# Shaping a minibinder against a cupin protein

The target is a mannose-6-phosphate isomerase-like protein (cupin superfamily) from the Terrabacteria group, or possibly one domain of it: MTVVMSPAEVETFTAAGNTFRLLEDGTTTAGRIGIVECSLVPGWVGPPQHVHQRNDETWFVLSGAVRFTTGSDSFVATPGRLVVAPIGAPHTFANADSDAPALLLCTITPADYVEYFRELARLRPGPDGRFDPVDMAAMMQRYATRPATAGQPTGVEIGSPVATR

The starting design is a 76-residue minibinder: MLEDPQYTFLMAAAAFLERLDDEPPEEAAEEAIDEAEEVVREFVAQNGDRRRNRRALREFRRFRRNLRRLARELAR

Folding the sequences together gives this model.
Amino acid sequence: MTVVMSPAEVETFTAAGNTFRLLEDGTTTAGRIGIVECSLVPGWVGPPQHVHQRNDETWFVLSGAVRFTTGSDSFVATPGRLVVAPIGAPHTFANADSDAPALLLCTITPADYVEYFRELARLRPGPDGRFDPVDMAAMMQRYATRPATAGQPTGVEIGSPVATR
Amino acid sequence: MLEDPQYTFLMAAAAFLERLDDEPPEEAAEEAIDEAEEVVREFVAQNGDRRRNRRALREFRRFRRNLRRLARELAR
Repeated sequence: MTVVMSPAEVETFTAAGNTFRLLEDGTTTAGRIGIVECSLVPGWVGPPQHVHQRNDETWFVLSGAVRFTTGSDSFVATPGRLVVAPIGAPHTFANADSDAPALLLCTITPADYVEYFRELARLRPGPDGRFDPVDMAAMMQRYATRPATAGQPTGVEIGSPVATR
Repeated sequence: MLEDPQYTFLMAAAAFLERLDDEPPEEAAEEAIDEAEEVVREFVAQNGDRRRNRRALREFRRFRRNLRRLARELAR
């Protein structure tokens, strides 16, 4: 059955200062597709680089500028760019603009990783305002996710930006 | 070299969790702590910023305490 989602009824929460709108948590697709809209505050640094062992993840830039890092490679994505992080590909991202927010559409297959975003919203920061590394590692492991170090470049492709024409 | 010791602690915690399949929790914790301590010692030795060094050492001690607590809970 085709389902039309109302924008007003979308589950919305804050984690690490950012706003996440959970557009599809997988319940409509028997757990196959998760879709999250992410609004990143200006200058947001982003998580440690990591690898998913069970989920492919994509990020489509809707507005702003987002710095993606994979292994030792880094690039800035602007609106209209798609970044794909398949299973095993190290990645992280940050808001490249200290003065403006960035908006991304994230897709996740299978959808079970959507629960990671909900859990992140509940995670307690430590006294220094940073998440406790033991708590973070345990949470990441529950979602088949491991921290990664800089590694060899893994297929970063950068198309021609429309703005440079 | 790492510019943020928290990344080292995250990696050490992840390694601890992986070792639990093959090792008692308290042994796995001490191995992870030793690895993280070596990295922090190198960070402090290379970095002349007293404020950053004090923070790194404080964060390491907190990481060590939290990991030991978890290991004791798992060993029961």

The site centers on the target helix carrying P133, V134, A137 and M140. Charged D128, R130 and D132 lie in the preceding loop, R146 and P147 lie in a following strand, and P48 sits in a separate loop. The binder meets this surface mainly with helices 1 and 3.

All structures and binding outcomes here come from computation, not experiment. Each round mutates the incumbent, the best design so far, and is judged against it.

## Around the target's P133 and V134

Is a variant with M11G in helix 1 and L67F in helix 3 predicted to bind better, worse or the same?

Result: Far worse. The binder's M11 lies against the target's P147 and T149, and its L67 against V134, but the variant cannot be placed reliably. Glycine removes a side chain and tends to weaken helices, while phenylalanine may crowd V134. Either could be responsible.

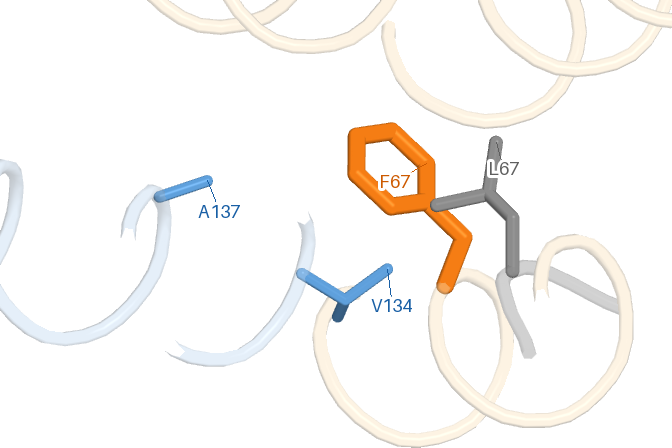
L67F near the target's V134 and A137, with the old side chain gray, the new one orange and target residues blue. Here and below, any dashes link polar atoms that lie close in one sampled model; the text goes by what most predictions agree on, which may be fewer bonds.

What change in predicted affinity follows from F9M in helix 1 with R62W and N66Q in helix 3?

Result: It falls steeply. In the incumbent, F9 rests on the target's P133, R62 grazes P127 and D128, and N66 hydrogen-bonds to D132. The variant has no trustworthy binding mode. A longer amide or a bulky ring might fit this polar loop poorly, though neither is tested alone.

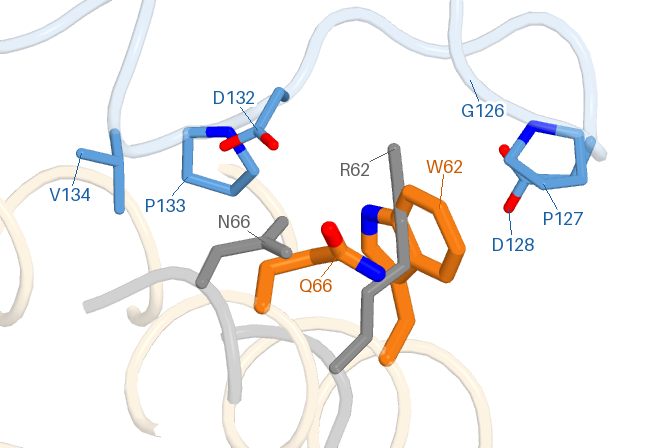
R62W and N66Q beside the target's P127, D128, D132 and V134.

How do D4H, in the binder's opening loop, F9Y and R62G affect affinity?

Result: They probably lower it greatly. Y9 keeps the contact with the target's P133, but H4 gives up the salt bridge to R130, and G62 finds no lasting partner. The binder's Y7 also loses its hydrogen bond to the backbone of A148. The lost charge pair is one plausible cost.

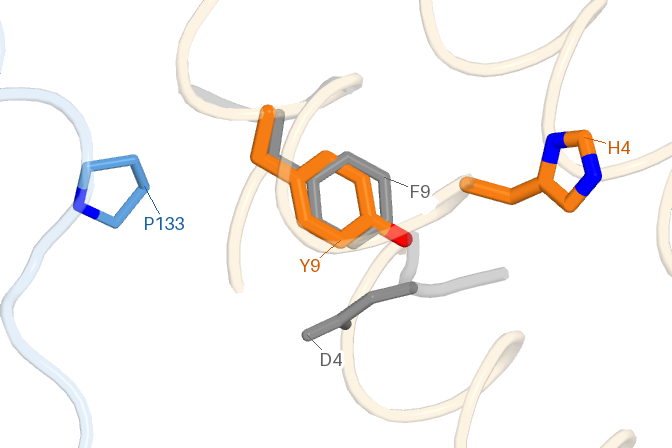
D4H and F9Y with the target's P133, the old binder laid onto the new pose.

Is the variant with Q6G in helix 1 and L67M expected to bind better, worse or the same?

Result: Worse. The binder's Q6 lies across the target's R130 and P133, whereas glycine only brushes R130. M67 still meets V134. The binder shifts, gaining contacts that include a salt bridge from its D21 to R146, but Y7 leaves P48 and A148, and F9 leaves P133. This suggests that a side chain at position 6 helps seat the helix.

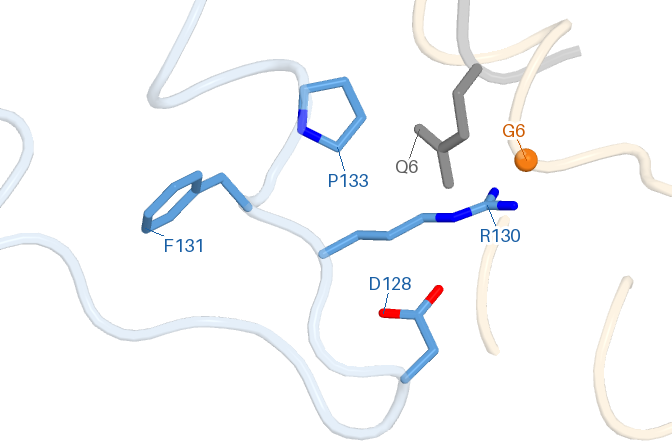
Q6G beside the target's R130, F131 and P133.

## The target's strand at R146 and P147

What happens to predicted affinity with D4N, R62E and, in helix 1, A14F?

Result: It drops sharply. The binder's A14 meets the target's P147, and F14 reaches M140 as well. Yet the binder moves, separating L10 from M140, Q6 from R130 and Y7 from its hydrogen bond. Neutral N4 cannot keep the salt bridge to R130, and E62 holds no contact. The large ring may wedge the surfaces apart, but the charge changes could matter too.

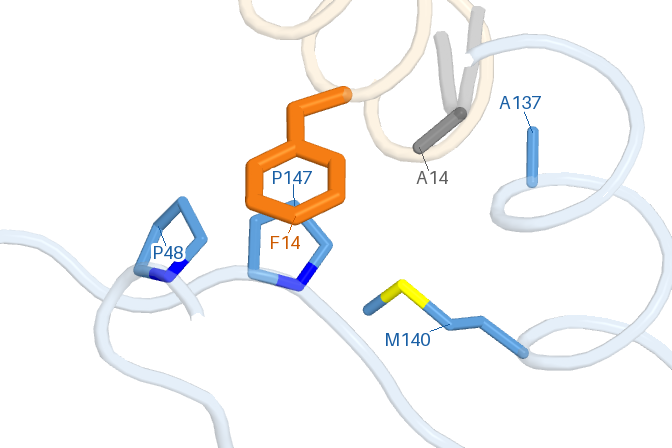
A14F among the target's P48, A137, M140 and P147.

How do E18R in helix 1 and L67A change affinity?

Result: They probably reduce it severely, and the complex becomes uncertain. The binder's E18 forms a salt bridge with the target's R146, so arginine would put like charges together. Alanine would also cover less of V134 than leucine does.

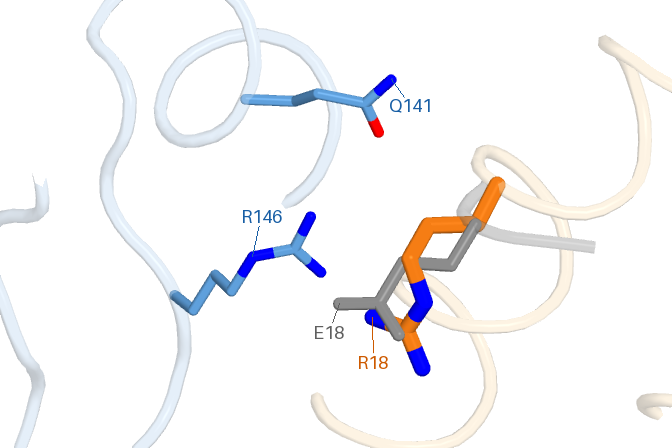
E18R near the target's Q141 and R146.

## Helix 1 along the target's loops and helix

With Y7N and A13E, both in helix 1, is modelled binding better, worse or the same?

Result: Much worse, with no dependable placement. The binder's Y7 touches the target's P48 and A148 and hydrogen-bonds to the latter's backbone, while A13 faces V134. Both mutations bring strongly polar groups to nonpolar partners, which likely costs favorable contact with water for little return.

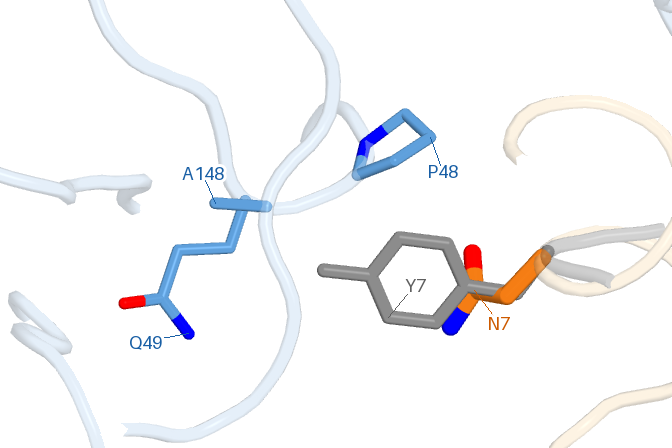
Y7N near the target's P48, Q49 and A148, the variant laid onto the earlier design's pose.

Which way does predicted affinity move with Y7R, A13I and R62H?

Result: It falls. There are local gains: I13 spans the target's P133, V134 and A137, and H62 hydrogen-bonds to D132. However, R7 finds no stable partner, and the repositioned binder withdraws L10 from P48, M136 and A137. New contacts from L17 and L20 apparently do not make up for disturbing this central leucine.

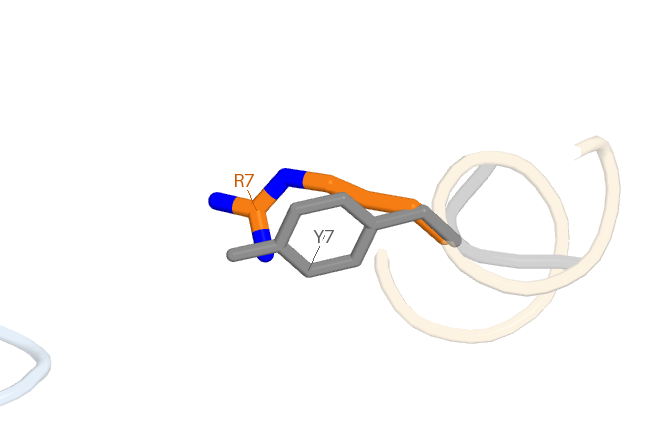
Y7R, with the old binder laid onto the new pose and no target residue close enough to draw.

What do L17A in helix 1 and E59A in helix 3 do to affinity?

Result: They probably cut it heavily, and no convincing complex emerges. The binder's L17 covers the target's A137, A138 and Q141. E59 pairs with R130, although it also sits near the like-charged D128. Alanine likely offers too little to replace the nonpolar cover or the salt bridge.

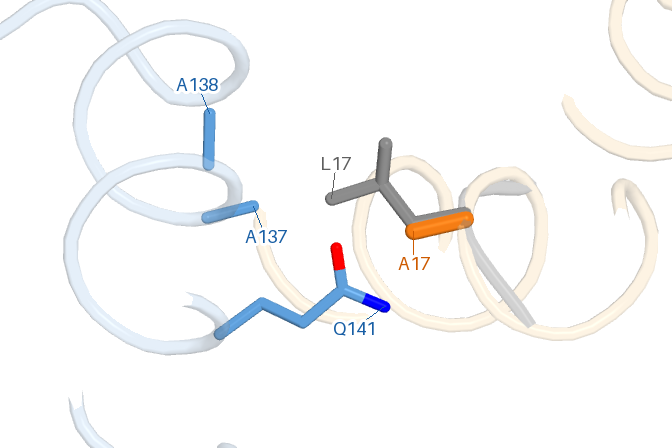
L17A by the target's A137, A138 and Q141, the variant laid onto the earlier design's pose.

Do Y7F and, in helix 3, F63E make computed binding better, worse or the same?

Result: Far worse, and the binder's position is left unresolved. Phenylalanine keeps the ring at position 7 but lacks the hydroxyl that can hydrogen-bond to the target. F63E replaces a ring lying on the target's V134 with a charge. That mismatch is a reasonable suspect, but this round cannot separate the effects.

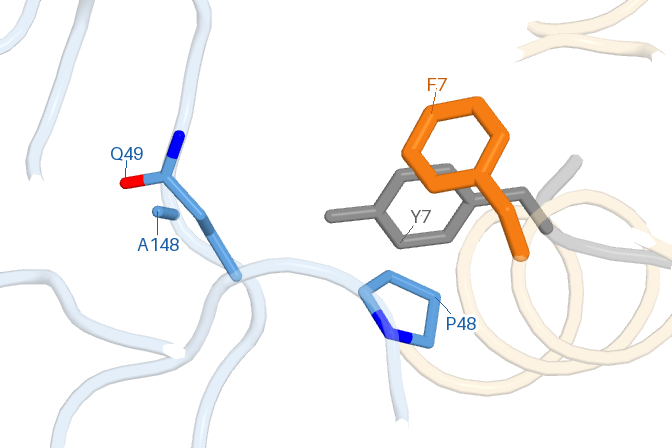
Y7F near the target's P48, Q49 and A148.

What change in predicted affinity comes with Q6Y and Y7I?

Result: It rises, and this variant becomes the incumbent. Y6 keeps the contacts with the target's R130 and P133, adds F131, and hydrogen-bonds to that residue's backbone. I7 stays against P48 but lets go of A148. The hydrogen bond to A148 is therefore dispensable here, perhaps because tyrosine at position 6 supplies both a broad surface and a new polar anchor.

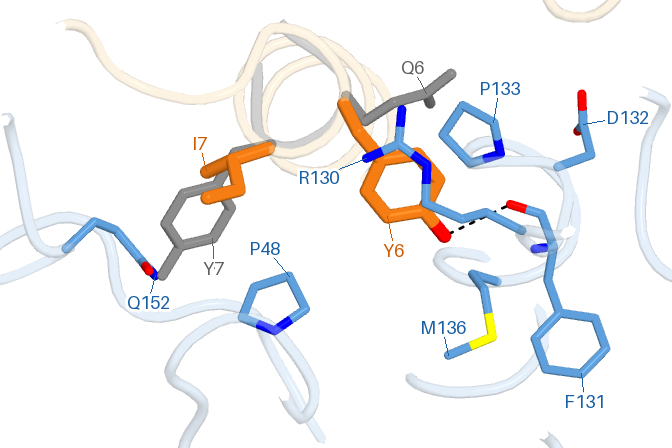
Q6Y and Y7I among the target's P48, R130, F131 and P133.

How do E3I, in the opening loop, F9L and L17F change affinity?

Result: They probably raise it, and all three join Q6Y and Y7I in the new incumbent. E3 has no regular partner, while I3 lightly touches the target's Q152, P153 and T154. L9 keeps P133. F17 covers A138 in addition to A137 and Q141, which leucine reaches in the previous incumbent. The binder's D4 also gains a hydrogen bond to the backbone of I158, and I7 now meets P153 and I158. The benefit may come from either end of helix 1.

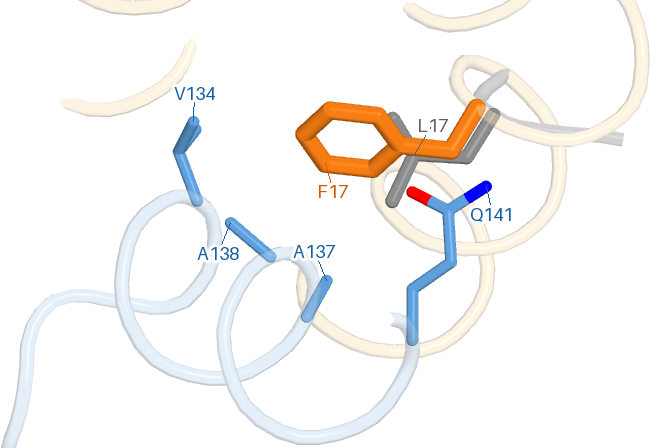
L17F over the target's A137, A138 and Q141.

## The opening loop and the seat of helix 1

Are M1Q and I3F in the opening loop, together with F17L, predicted to make binding better, worse or the same?

Result: Considerably worse. Q1 loses methionine's contact with the target's T154 and G155, and F3 makes no persistent contact. As the binder slides, L17 keeps A137 and Q141 and trades A138 for M140, P147 and a backbone hydrogen bond to R146. Meanwhile D4 releases I158, and I7 leaves P48 and Q152. Leucine serves at position 17 in earlier incumbents, so the detached loop may explain much of this loss.

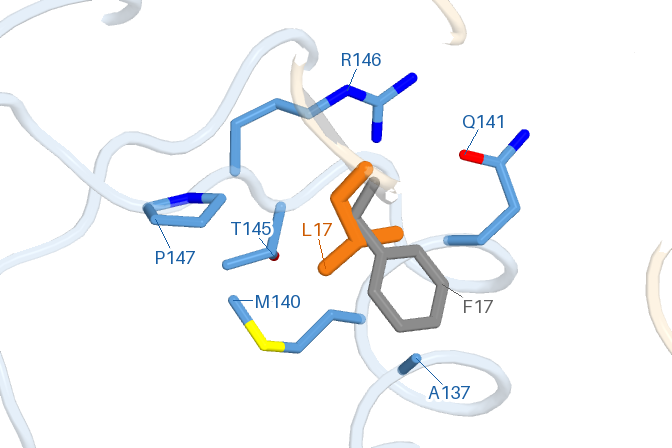
F17L near the target's A137, M140, Q141, R146 and P147, the old binder laid onto the new pose.

How does predicted affinity respond to F17V, R62L and N66Y?

Result: It declines steeply, leaving no credible arrangement. In this incumbent, R62 lies against the target's P127 and forms a salt bridge with D128, which leucine cannot do. Tyrosine may be too long to keep N66's hydrogen bond to D132. Valine, like alanine earlier, may be too short to span A137, A138 and Q141.

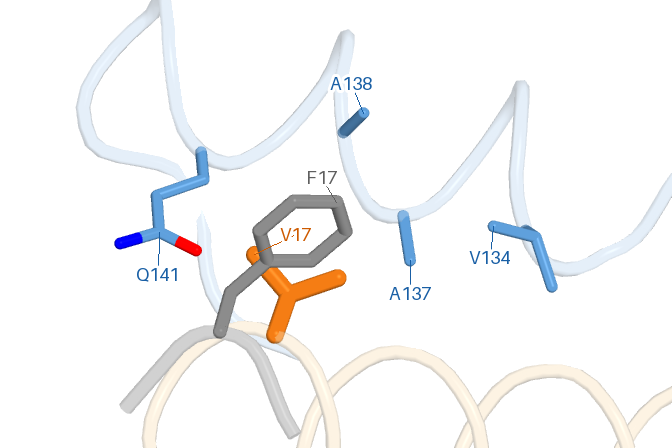
F17V beside the target's A137, A138 and Q141.

How do L10W and F17W in helix 1, with E59K, change affinity?

Result: They probably lower it greatly. The binder's L10 nestles among the target's P48, P133, M136, A137, M140 and P147, but W10 retains only P48 and M140. W17 loses A138, and K59 swaps the salt bridge with R130 for one with D128. The binder shifts, bringing L70 onto V134 and A138 while pulling M1 from G155, D4 from I158 and I7 from P48. Tryptophan seems too bulky for this seat, although the charge reversal may contribute.

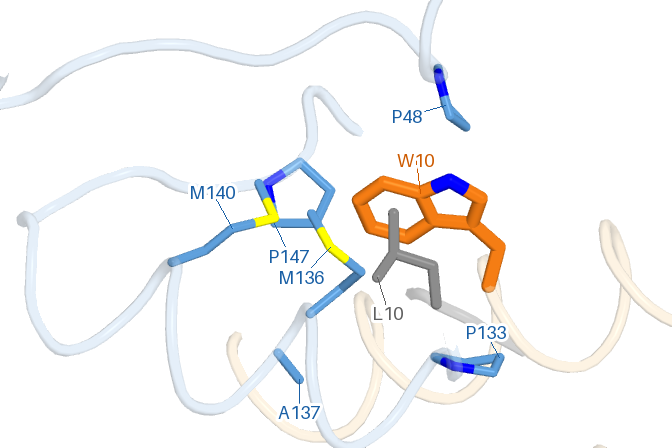
L10W among the target's P48, P133, M136, A137, M140 and P147.

## What the target asks of a binder

The best design carries E3I, Q6Y, Y7I, F9L and L17F. It is predicted to bind far better than the start, with a confidently modelled interface.

Its sequence is: MLIDPYITLLMAAAAFFERLDDEPPEEAAEEAIDEAEEVVREFVAQNGDRRRNRRALREFRRFRRNLRRLARELAR

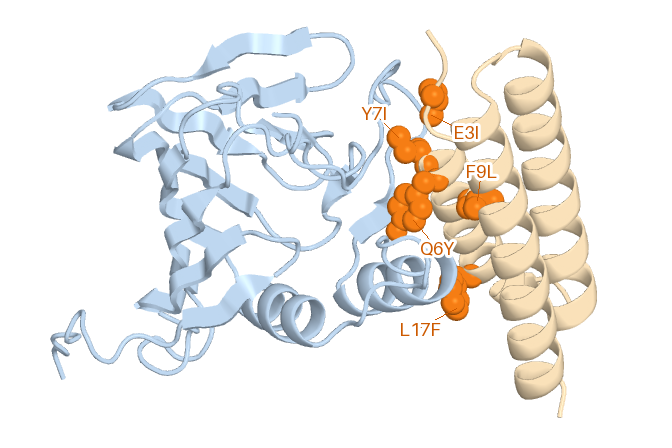
The final complex, with the target pale blue, the binder pale orange and side chains that differ from the start as orange spheres.

Every round combines mutations, so preferences at single positions remain inferences. The predictions favor a nonpolar face on helix 1, centered on the binder's L10, with I7 at the target's P48, L9 at P133, M11 and small A14 at P147, and F17 over A137 and A138. On helix 3, they favor nonpolar F63 and L67 against V134.

Around that core, they favor Y6 bonding to the backbone of the target's F131, and an opening loop that follows T154, G155 and I158. Polar partners complete the rim: the binder's D4 and E59 for R130, E18 for R146, R58 and R62 for D128, and N66 for D132.

The predictions argue against charges facing V134, removed or reversed salt bridges, glycine at helical contacts, short side chains at position 17 and large rings at positions 10 and 14. Above all, they favor added contacts that leave helix 1 seated, since every variant that shifts the binder here is predicted to bind more weakly.